Designing an antibody against a DUF3253 protein

The target is a DUF3253 domain-containing protein from Alphaproteobacteria, and the sequence may cover just one domain of it.

Target sequence: MNDDTVDNTILSLVEASGAGKSISPAEAAQALDAENWRSRLSAVKQGAVRLAQAGRVEILRKGKPVGPADFKGVYRITLKT

The site is mostly helical, running from D4 to A16 and taking in A31 and L32, with loop residues such as N2 at its edge. The binder is an antibody Fv, numbered sequentially along each chain. Residues marked heavy-chain or light-chain are the binder's, and all others are the target's.

Starting design: VH: EVQLVESGGGLVKPGGSLKLSCTASGFTFDLAGMSWVRQTPEKRLEWVAFIYPNSGNKYYPDTVKGRFTISRDNAENTLYLQMSSLKSEDTAIYYCARNRYNRFEYWGLGTTLTVSS VL: DIQMTQSPSSLSASLGGRVTITCKASQDVSKFVAWYQHKPGKGPRLLIHYSSKLAPGIPSRFSGSGSGRDYSFSISNLEPEDVATYYCLQGRDGFSFGAGTKLELK

This is the structural model for those sequences.
């Protein structure tokens, strides 16, 4: 699965969620591979980091933006305003 | 306003070659994924090529792979389709389209290719 | 390749009426389905994306739904300008269109 496919999937899902809303990594992973979605979670995280570094999304923990290089645990993805 | 203007269509014999152009305006061209989509005489729509904005990676269905090449000139806001080894089944109206993620958001009016003996 | 089986191939309906068109995907397309209107001499026009989201400027009498493999598109309060051919598109893996549905008014 190439990086462009991962990035486009994340962007399409955050667009569909609407302003002020976010998606989970599981939602993006399931859109990439519904049957084996857990195997896609690392690719989704790398895509979220690329997109955050490019200024396209924000990575949220407990509702707060975090830096793309230095976070652990549960996160969500939203469009950067 | 977004505008996409195709040109370069015409009549070509089987086995021939032709290059289509699409001039784009009204958006930041080098940030957009772009496609060629064709409508056959039977009124079917078929995607024939896609090019990513950043990576420049190109995608084709098997029906045209190896015969068609999509390319772009970001300085000239122009998308190209180089077609070779043309077959009668390539006869179609060819549309330039701007992608948004997983869909074609804006389309031109098309340019017609006829492949006939 | 993902195939989109669109039904029916043609429709005839009355002004003010409602029509429904379906597309069945050969595999799960995760709601990455769009619907297009196409009239002769023009480029196709995006109506619906992500199964149910209206494209900008599209009136709400156009609607879409579905998930997995099964997707539907409806036009309510049919108007004369709705005479066109309609296509579904999947964009999950490559791009594949349904065969189209030609809509005519009675």
């Amino acid at each position: 699965m190439n990086d462009d496919t991962v990035d486009n999937t994340i962007l399409s899902l955050v667009e569909a969620s609407g302003a002020g809303k976010s998606i989970s990594p599981a939602e993006a992973a399931q859109a990439l591979d519904a049957e084996n979605w857990r195997s896609r979670l690392s690719a989704v995280k790398q895509g979220a980091v690329r997109l955050a570094q490019a200024g396209r999304v924000e990575i949220l923990r407990k509702g707060k933006p975090v830096g793309p290089a230095d976070f652990k645990g549960v996160y969500r993805i939203t469009l950067k305003t | 306003e977004v505008q996409l203007v195709e040109s370069g269509g015409g009549l070509v014999k089987p086995g021939g070659s032709l290059k289509l152009s699409c001039t784009a305006s009204g958006f930041t061209f080098d940030l957009a994924g772009m496609s060629w989509v064709r409508q056959t005489p039977e009124k079917r729509l078929e995607w024939v090529a896609f090019i990513y904005p950043n990576s420049g990676n190109k995608y084709y269905p098997d029906t045209v792979k190896g015969r068609f090449t999509i390319s772009r000139d970001n300085a000239e806001n122009t998308l190209y389709l180089q077609m070779s080894s043309l077959k009668s089944e390539d006869t179609a109206i060819y549309y330039c389209a701007r992608n948004r993620y997983n869909r074609f958001e804006y389309w031109g009016l098309g340019t017609t290719l006829t492949v006939s003996s | 390749d993902i195939q989109m089986t669109q039904s029916p191939s043609s429709l005839s309906a009355s002004l003010g009426g409602r029509v429904t068109i379906t597309c069945k995907a050969s595999q799960d397309v995760s709601k990455f389905v769009a619907w297009y209107q196409h009239k002769p001499g023009k480029g196709p026009r995006l109506l619906i994306h992500y199964s149910s989201k209206l494209a900008p400027g599209i009136p709400s009498r156009f609607s879409g739904s579905g998930s997995g493999r099964d997707y539907s598109f409806s036009i309510s309060n049919l108007e004369p300008e709705d005479v066109a051919t309609y296509y579904c598109l999947q964009g999950r893996d490559g791009f594949s269109f349904g065969a189209g549905t030609k809509l005519e008014l009675k």

Every structure and outcome here is a computed prediction, with no laboratory measurement behind it. Each variant is built on and compared with the working design, the best so far.

Light-chain S30 rests against A31, and light-chain Y50 against L13 and A16. Is mutating S to G at position 30 together with Y to L at position 50 neutral for predicted binding? No, it is highly detrimental, and the starting design stays. The model cannot place this variant reliably. Both mutations shrink a contacting side chain, but this pairing cannot separate their effects.

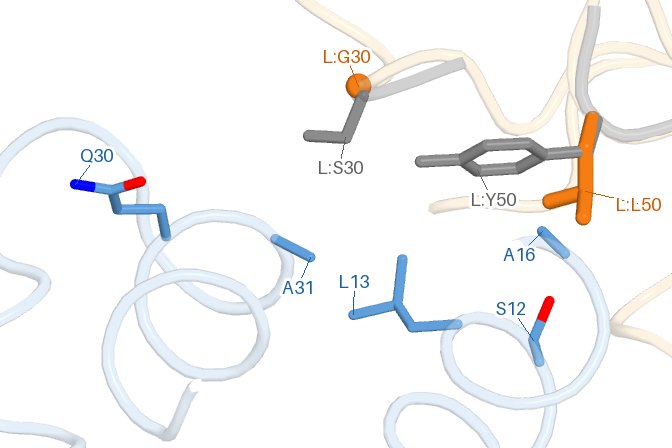
Light-chain S30G and Y50L are laid onto the earlier pose near L13, A16 and A31, with old side chains gray, new ones orange and target residues blue. Dashes in these pictures mark polar contacts in a single prediction; the description keeps to bonds found in a majority of the models.

Light-chain R92 hydrogen-bonds to the backbone of A31 and L32. In which direction does R to V at position 92 push predicted binding? Downward, so it is dropped. Valine only grazes T5, although heavy-chain N102 gains a hydrogen bond to S12. A short nonpolar side chain cannot donate hydrogen bonds to the target's backbone, which probably explains the decline.

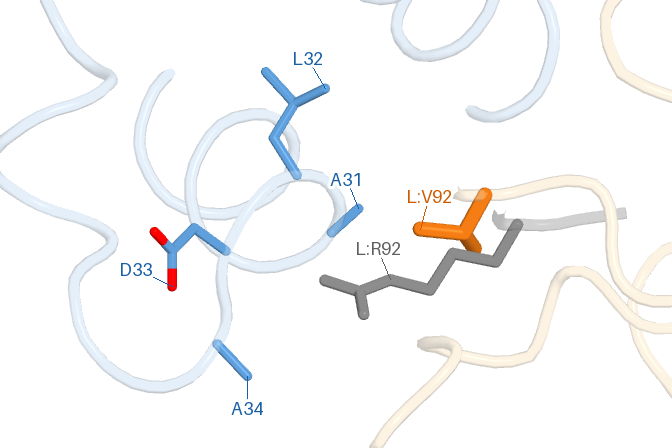
Light-chain R92V is shown with A31, L32, D33 and A34.

Could R to K at position 92 of the light chain, replacing that same backbone-bonding arginine, cost the binder some of its modelled grip? No, the grip tightens, and this becomes the working design. Lysine bonds to the backbone of A31 but not L32, while the heavy-chain Y101 backbone gains a hydrogen bond to N8. A long, positive donor seems to suit this spot, though the contacts do not settle why lysine does better.

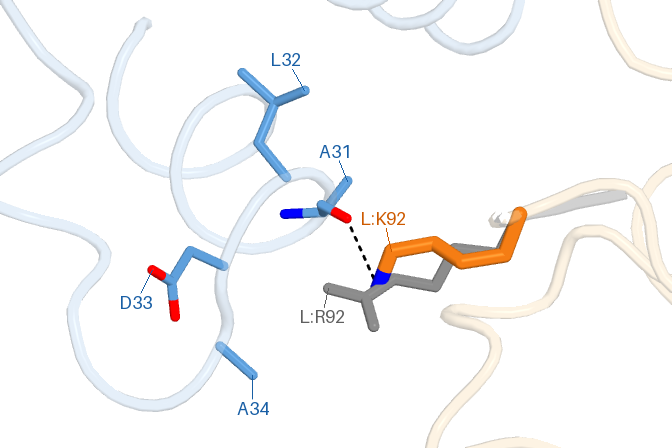
Light-chain R92K is shown with A31, L32, D33 and A34.

Heavy-chain R100 forms a salt bridge with E15. Is R to N at position 100 a neutral change for predicted binding? No, it does great harm and is discarded. Asparagine still hydrogen-bonds to E15, but heavy-chain E105 now lies close to that glutamate, and light-chain S30 stops packing against A31. Without the positive charge, the two acids likely repel each other.

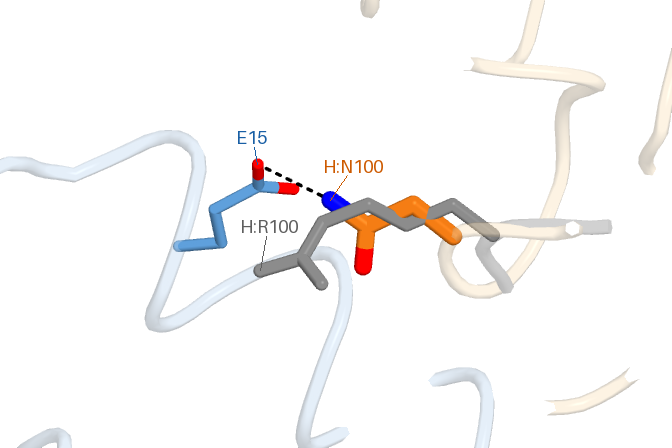
Heavy-chain R100N is shown with E15.

Light-chain H49, a framework residue, only brushes E15. Which way does H to Q at position 49 move computed binding? Sharply downward, so histidine stays. Glutamine makes no lasting contact with the target, and heavy-chain S55 loses its hydrogen bond to D4. The histidine may support the neighboring loops, but its slight contact does not explain so large a fall.

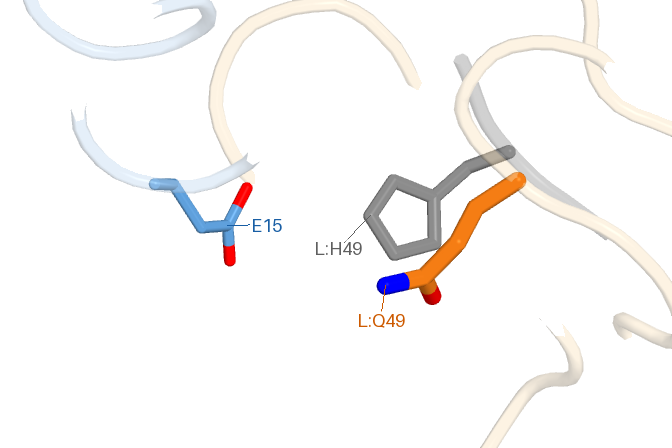
Light-chain H49Q is shown with E15.

Heavy-chain Y52 lies against D4, while light-chain S30 packs against A31 and bonds to its backbone. Could Y to R at heavy-chain position 52, with S to K at light-chain position 30, weaken the predicted grip? Yes, it loosens drastically, and neither mutation is kept. No dependable binding pose emerges. Arginine might seem a natural partner for D4, but losing the ring or crowding A31 with lysine could outweigh any attraction.

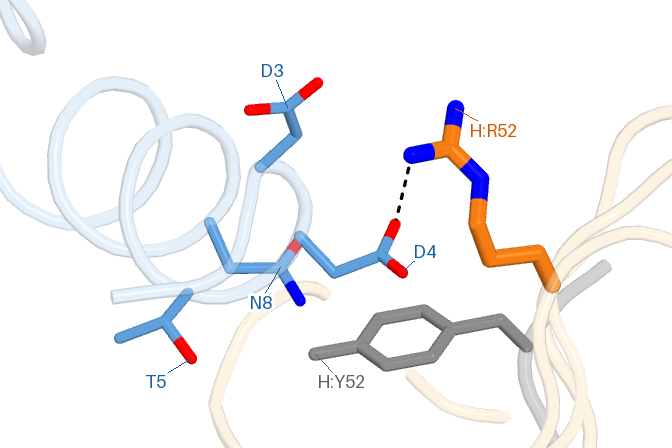
Heavy-chain Y52R is shown with D3, D4, T5 and N8.

Light-chain Y50 covers L13 and A16. As far as predicted binding goes, is Y to V at position 50 neutral? No, it is very damaging, and tyrosine remains. The model finds no convincing arrangement of the complex. Valine is hydrophobic but probably too short to span this patch as the ring does.

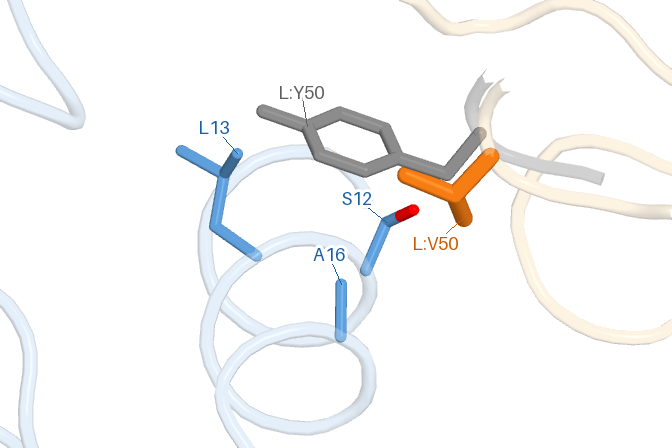
Light-chain Y50V is shown with S12, L13 and A16.

In which direction does Y to K at position 50 of the light chain, again removing the ring from L13 and A16, push expected binding? Steeply downward, and it is set aside. The pose is again uncertain. Lysine has length, but brings a charge and no flat face. Along with the valine and the earlier paired leucine, it suggests that this nonpolar patch favors an aromatic ring.

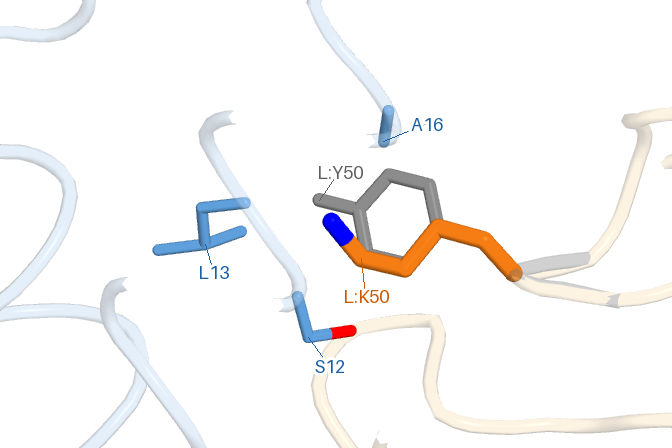
Light-chain Y50K is laid onto the earlier pose beside S12, L13 and A16.

Could R to K at position 100 of the heavy chain, where arginine pairs with E15, cost some modelled grip? No, the grip stays about as before, and the working design keeps arginine. Lysine preserves the salt bridge, heavy-chain Y52 gains a hydrogen bond to N8, and light-chain F32 loses touch with L13. The charge appears to matter more than which residue supplies it.

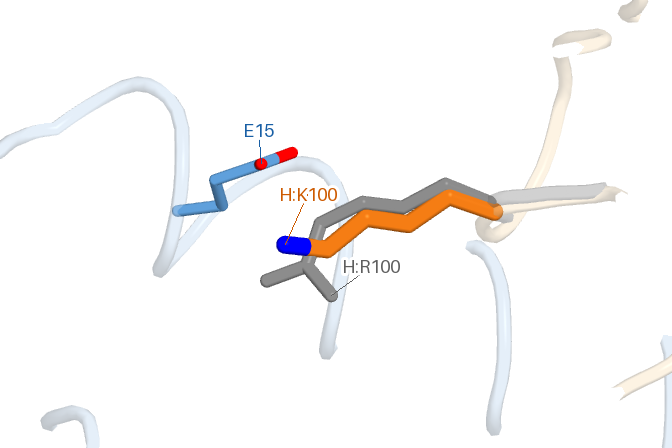
Heavy-chain R100K is shown with E15.

Light-chain S30 sits against A31 and hydrogen-bonds to its backbone. Is S to D at position 30 neutral for computed binding? No, it is severely detrimental and is not kept. The antibody no longer has a reliable placement. Aspartate is bulkier than serine, and its negative charge is probably unwelcome beside a methyl group and backbone carbonyls.

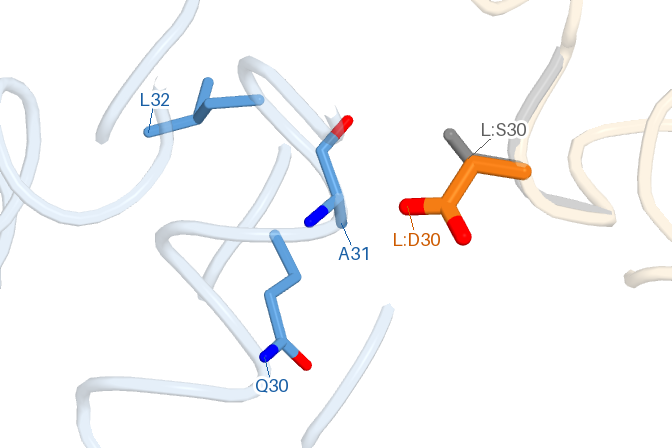
Light-chain S30D is laid onto the earlier pose beside Q30, A31 and L32.

Heavy-chain N102 hydrogen-bonds to N8. Where does N to L at position 102 take predicted binding? Upward, and leucine joins light-chain K92 in the working design. It packs against N8 and S12, while the heavy-chain Y101 backbone loses its bond to N8. These target residues are polar, but they lie a helical turn apart, and filling the space between them seems worth more than the hydrogen bonds given up.

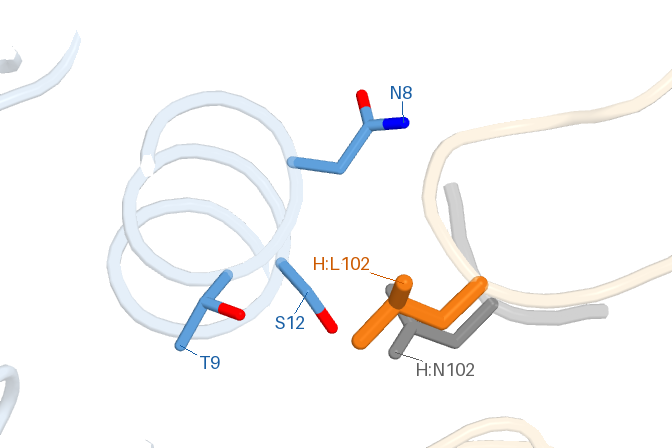
Heavy-chain N102L is shown with N8, T9 and S12.

Light-chain F32 nestles among T9, S12, L13 and A31. Could F to I at position 32 loosen the predicted grip? Yes, greatly, so phenylalanine stays. The model gives no trustworthy pose. The ring bridges two stretches of the target, which the smaller, branched isoleucine probably cannot do.

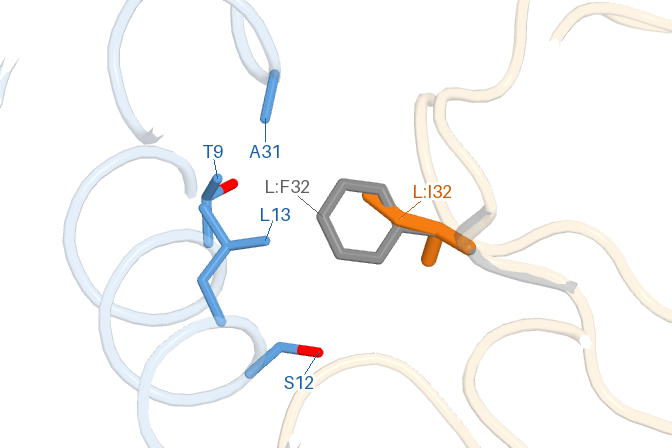
Light-chain F32I is laid onto the earlier pose beside T9, S12, L13 and A31.

Heavy-chain Y59 now hydrogen-bonds to D4. Is Y to H at position 59 a neutral change for modelled binding? Yes, roughly neutral, and the working design is unchanged. Histidine gives up that bond and just skims N2. The bond seems dispensable, perhaps because it lies at the rim, where water can replace it.

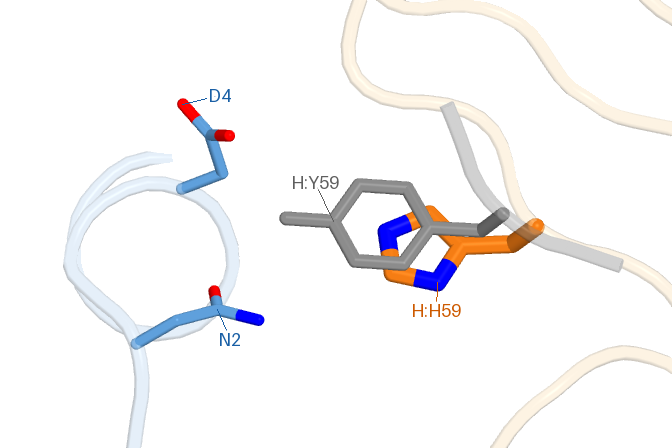
Heavy-chain Y59H is shown with N2 and D4.

Heavy-chain L102 fits against N8 and S12. In which direction does L to S at position 102 push computed binding? Far downward, so leucine is retained. Serine hydrogen-bonds to S12, but the packing is gone. Both polar residues seen here trail leucine despite forming hydrogen bonds, which points to nonpolar bulk as the useful property.

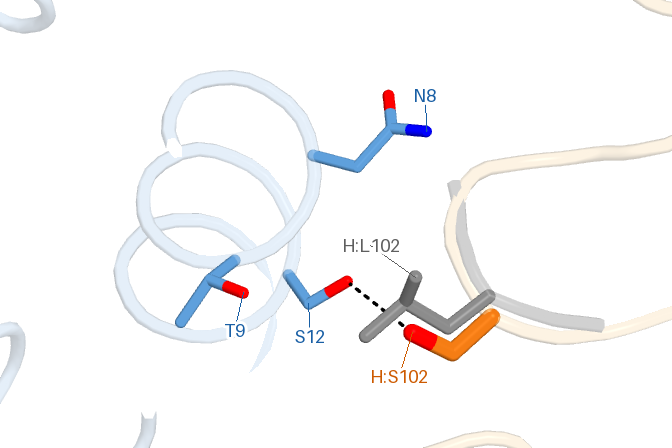
Heavy-chain L102S is shown with N8, T9 and S12.

Could R to L at position 100 of the heavy chain, replacing the salt-bridge partner of E15, cost the binder some predicted grip? Yes, a great deal, and the mutation is dropped. The complex cannot be modelled with confidence. Leucine offers E15 neither a charge nor a hydrogen bond. With lysine tolerated and asparagine not, positive charge looks like the requirement.

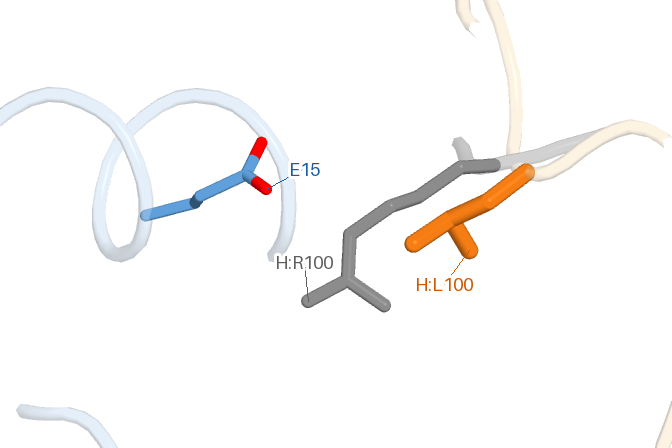
Heavy-chain R100L is laid onto the earlier pose beside E15.

Heavy-chain N54 has no consistent target contact, while light-chain S30 touches A31 and bonds to its backbone. Is N to R at heavy-chain position 54, with S to A at light-chain position 30, neutral for predicted binding? No, it is beneficial, and both mutations are carried forward. Alanine keeps the packing without the hydrogen bond, and light-chain K92 shifts its backbone bond from A31 to L32. Arginine makes no stable contact either. Alanine may suit the nonpolar A31, or arginine may attract the acidic target from a distance, but neither can be credited alone.

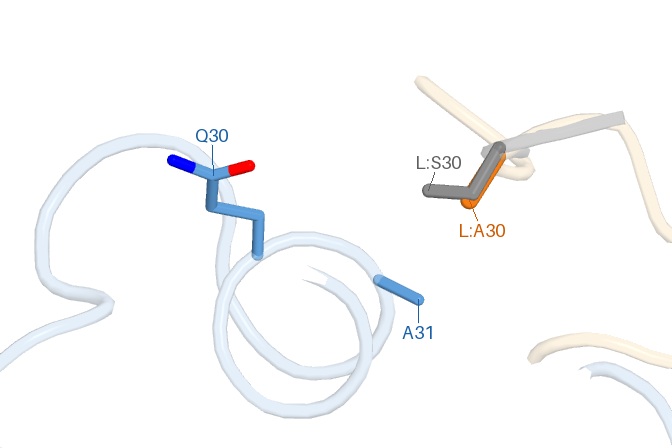
Light-chain S30A is shown with Q30 and A31.

That variant is the best design overall, predicted to bind far better than the start and with a confidently modelled interface. It carries heavy-chain N54R and N102L, and light-chain S30A and R92K.

Final design: VH: EVQLVESGGGLVKPGGSLKLSCTASGFTFDLAGMSWVRQTPEKRLEWVAFIYPRSGNKYYPDTVKGRFTISRDNAENTLYLQMSSLKSEDTAIYYCARNRYLRFEYWGLGTTLTVSS VL: DIQMTQSPSSLSASLGGRVTITCKASQDVAKFVAWYQHKPGKGPRLLIHYSSKLAPGIPSRFSGSGSGRDYSFSISNLEPEDVATYYCLQGKDGFSFGAGTKLELK

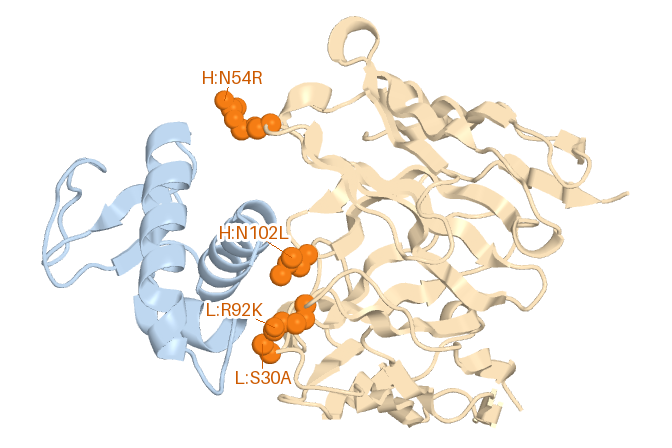
The whole final complex is shown with the target pale blue, the binder pale orange and the side chains that differ from the start as orange spheres.

For this target, the predictions favor a positive side chain at heavy-chain position 100, joining heavy-chain R103 in pairing with E15, and leucine at heavy-chain position 102 against N8 and S12. They favor aromatic rings at light-chain positions 32 and 50, covering the surface around L13, A16 and A31. Light-chain position 92 does best with lysine reaching the target's backbone, and light-chain position 30 with a small, uncharged residue. Heavy-chain Y101 lies along L11, S12 and E15, and heavy-chain Y52 and N57 meet D4, though none of these is varied alone. Heavy-chain position 59 tolerates histidine.

The predictions argue against removing the charge opposite E15, replacing either light-chain ring with a nonaromatic side chain, or trading leucine's packing for a small polar residue. They also disfavor valine at light-chain position 92, aspartate at light-chain position 30, and glutamine in place of light-chain H49, however little that histidine seems to touch.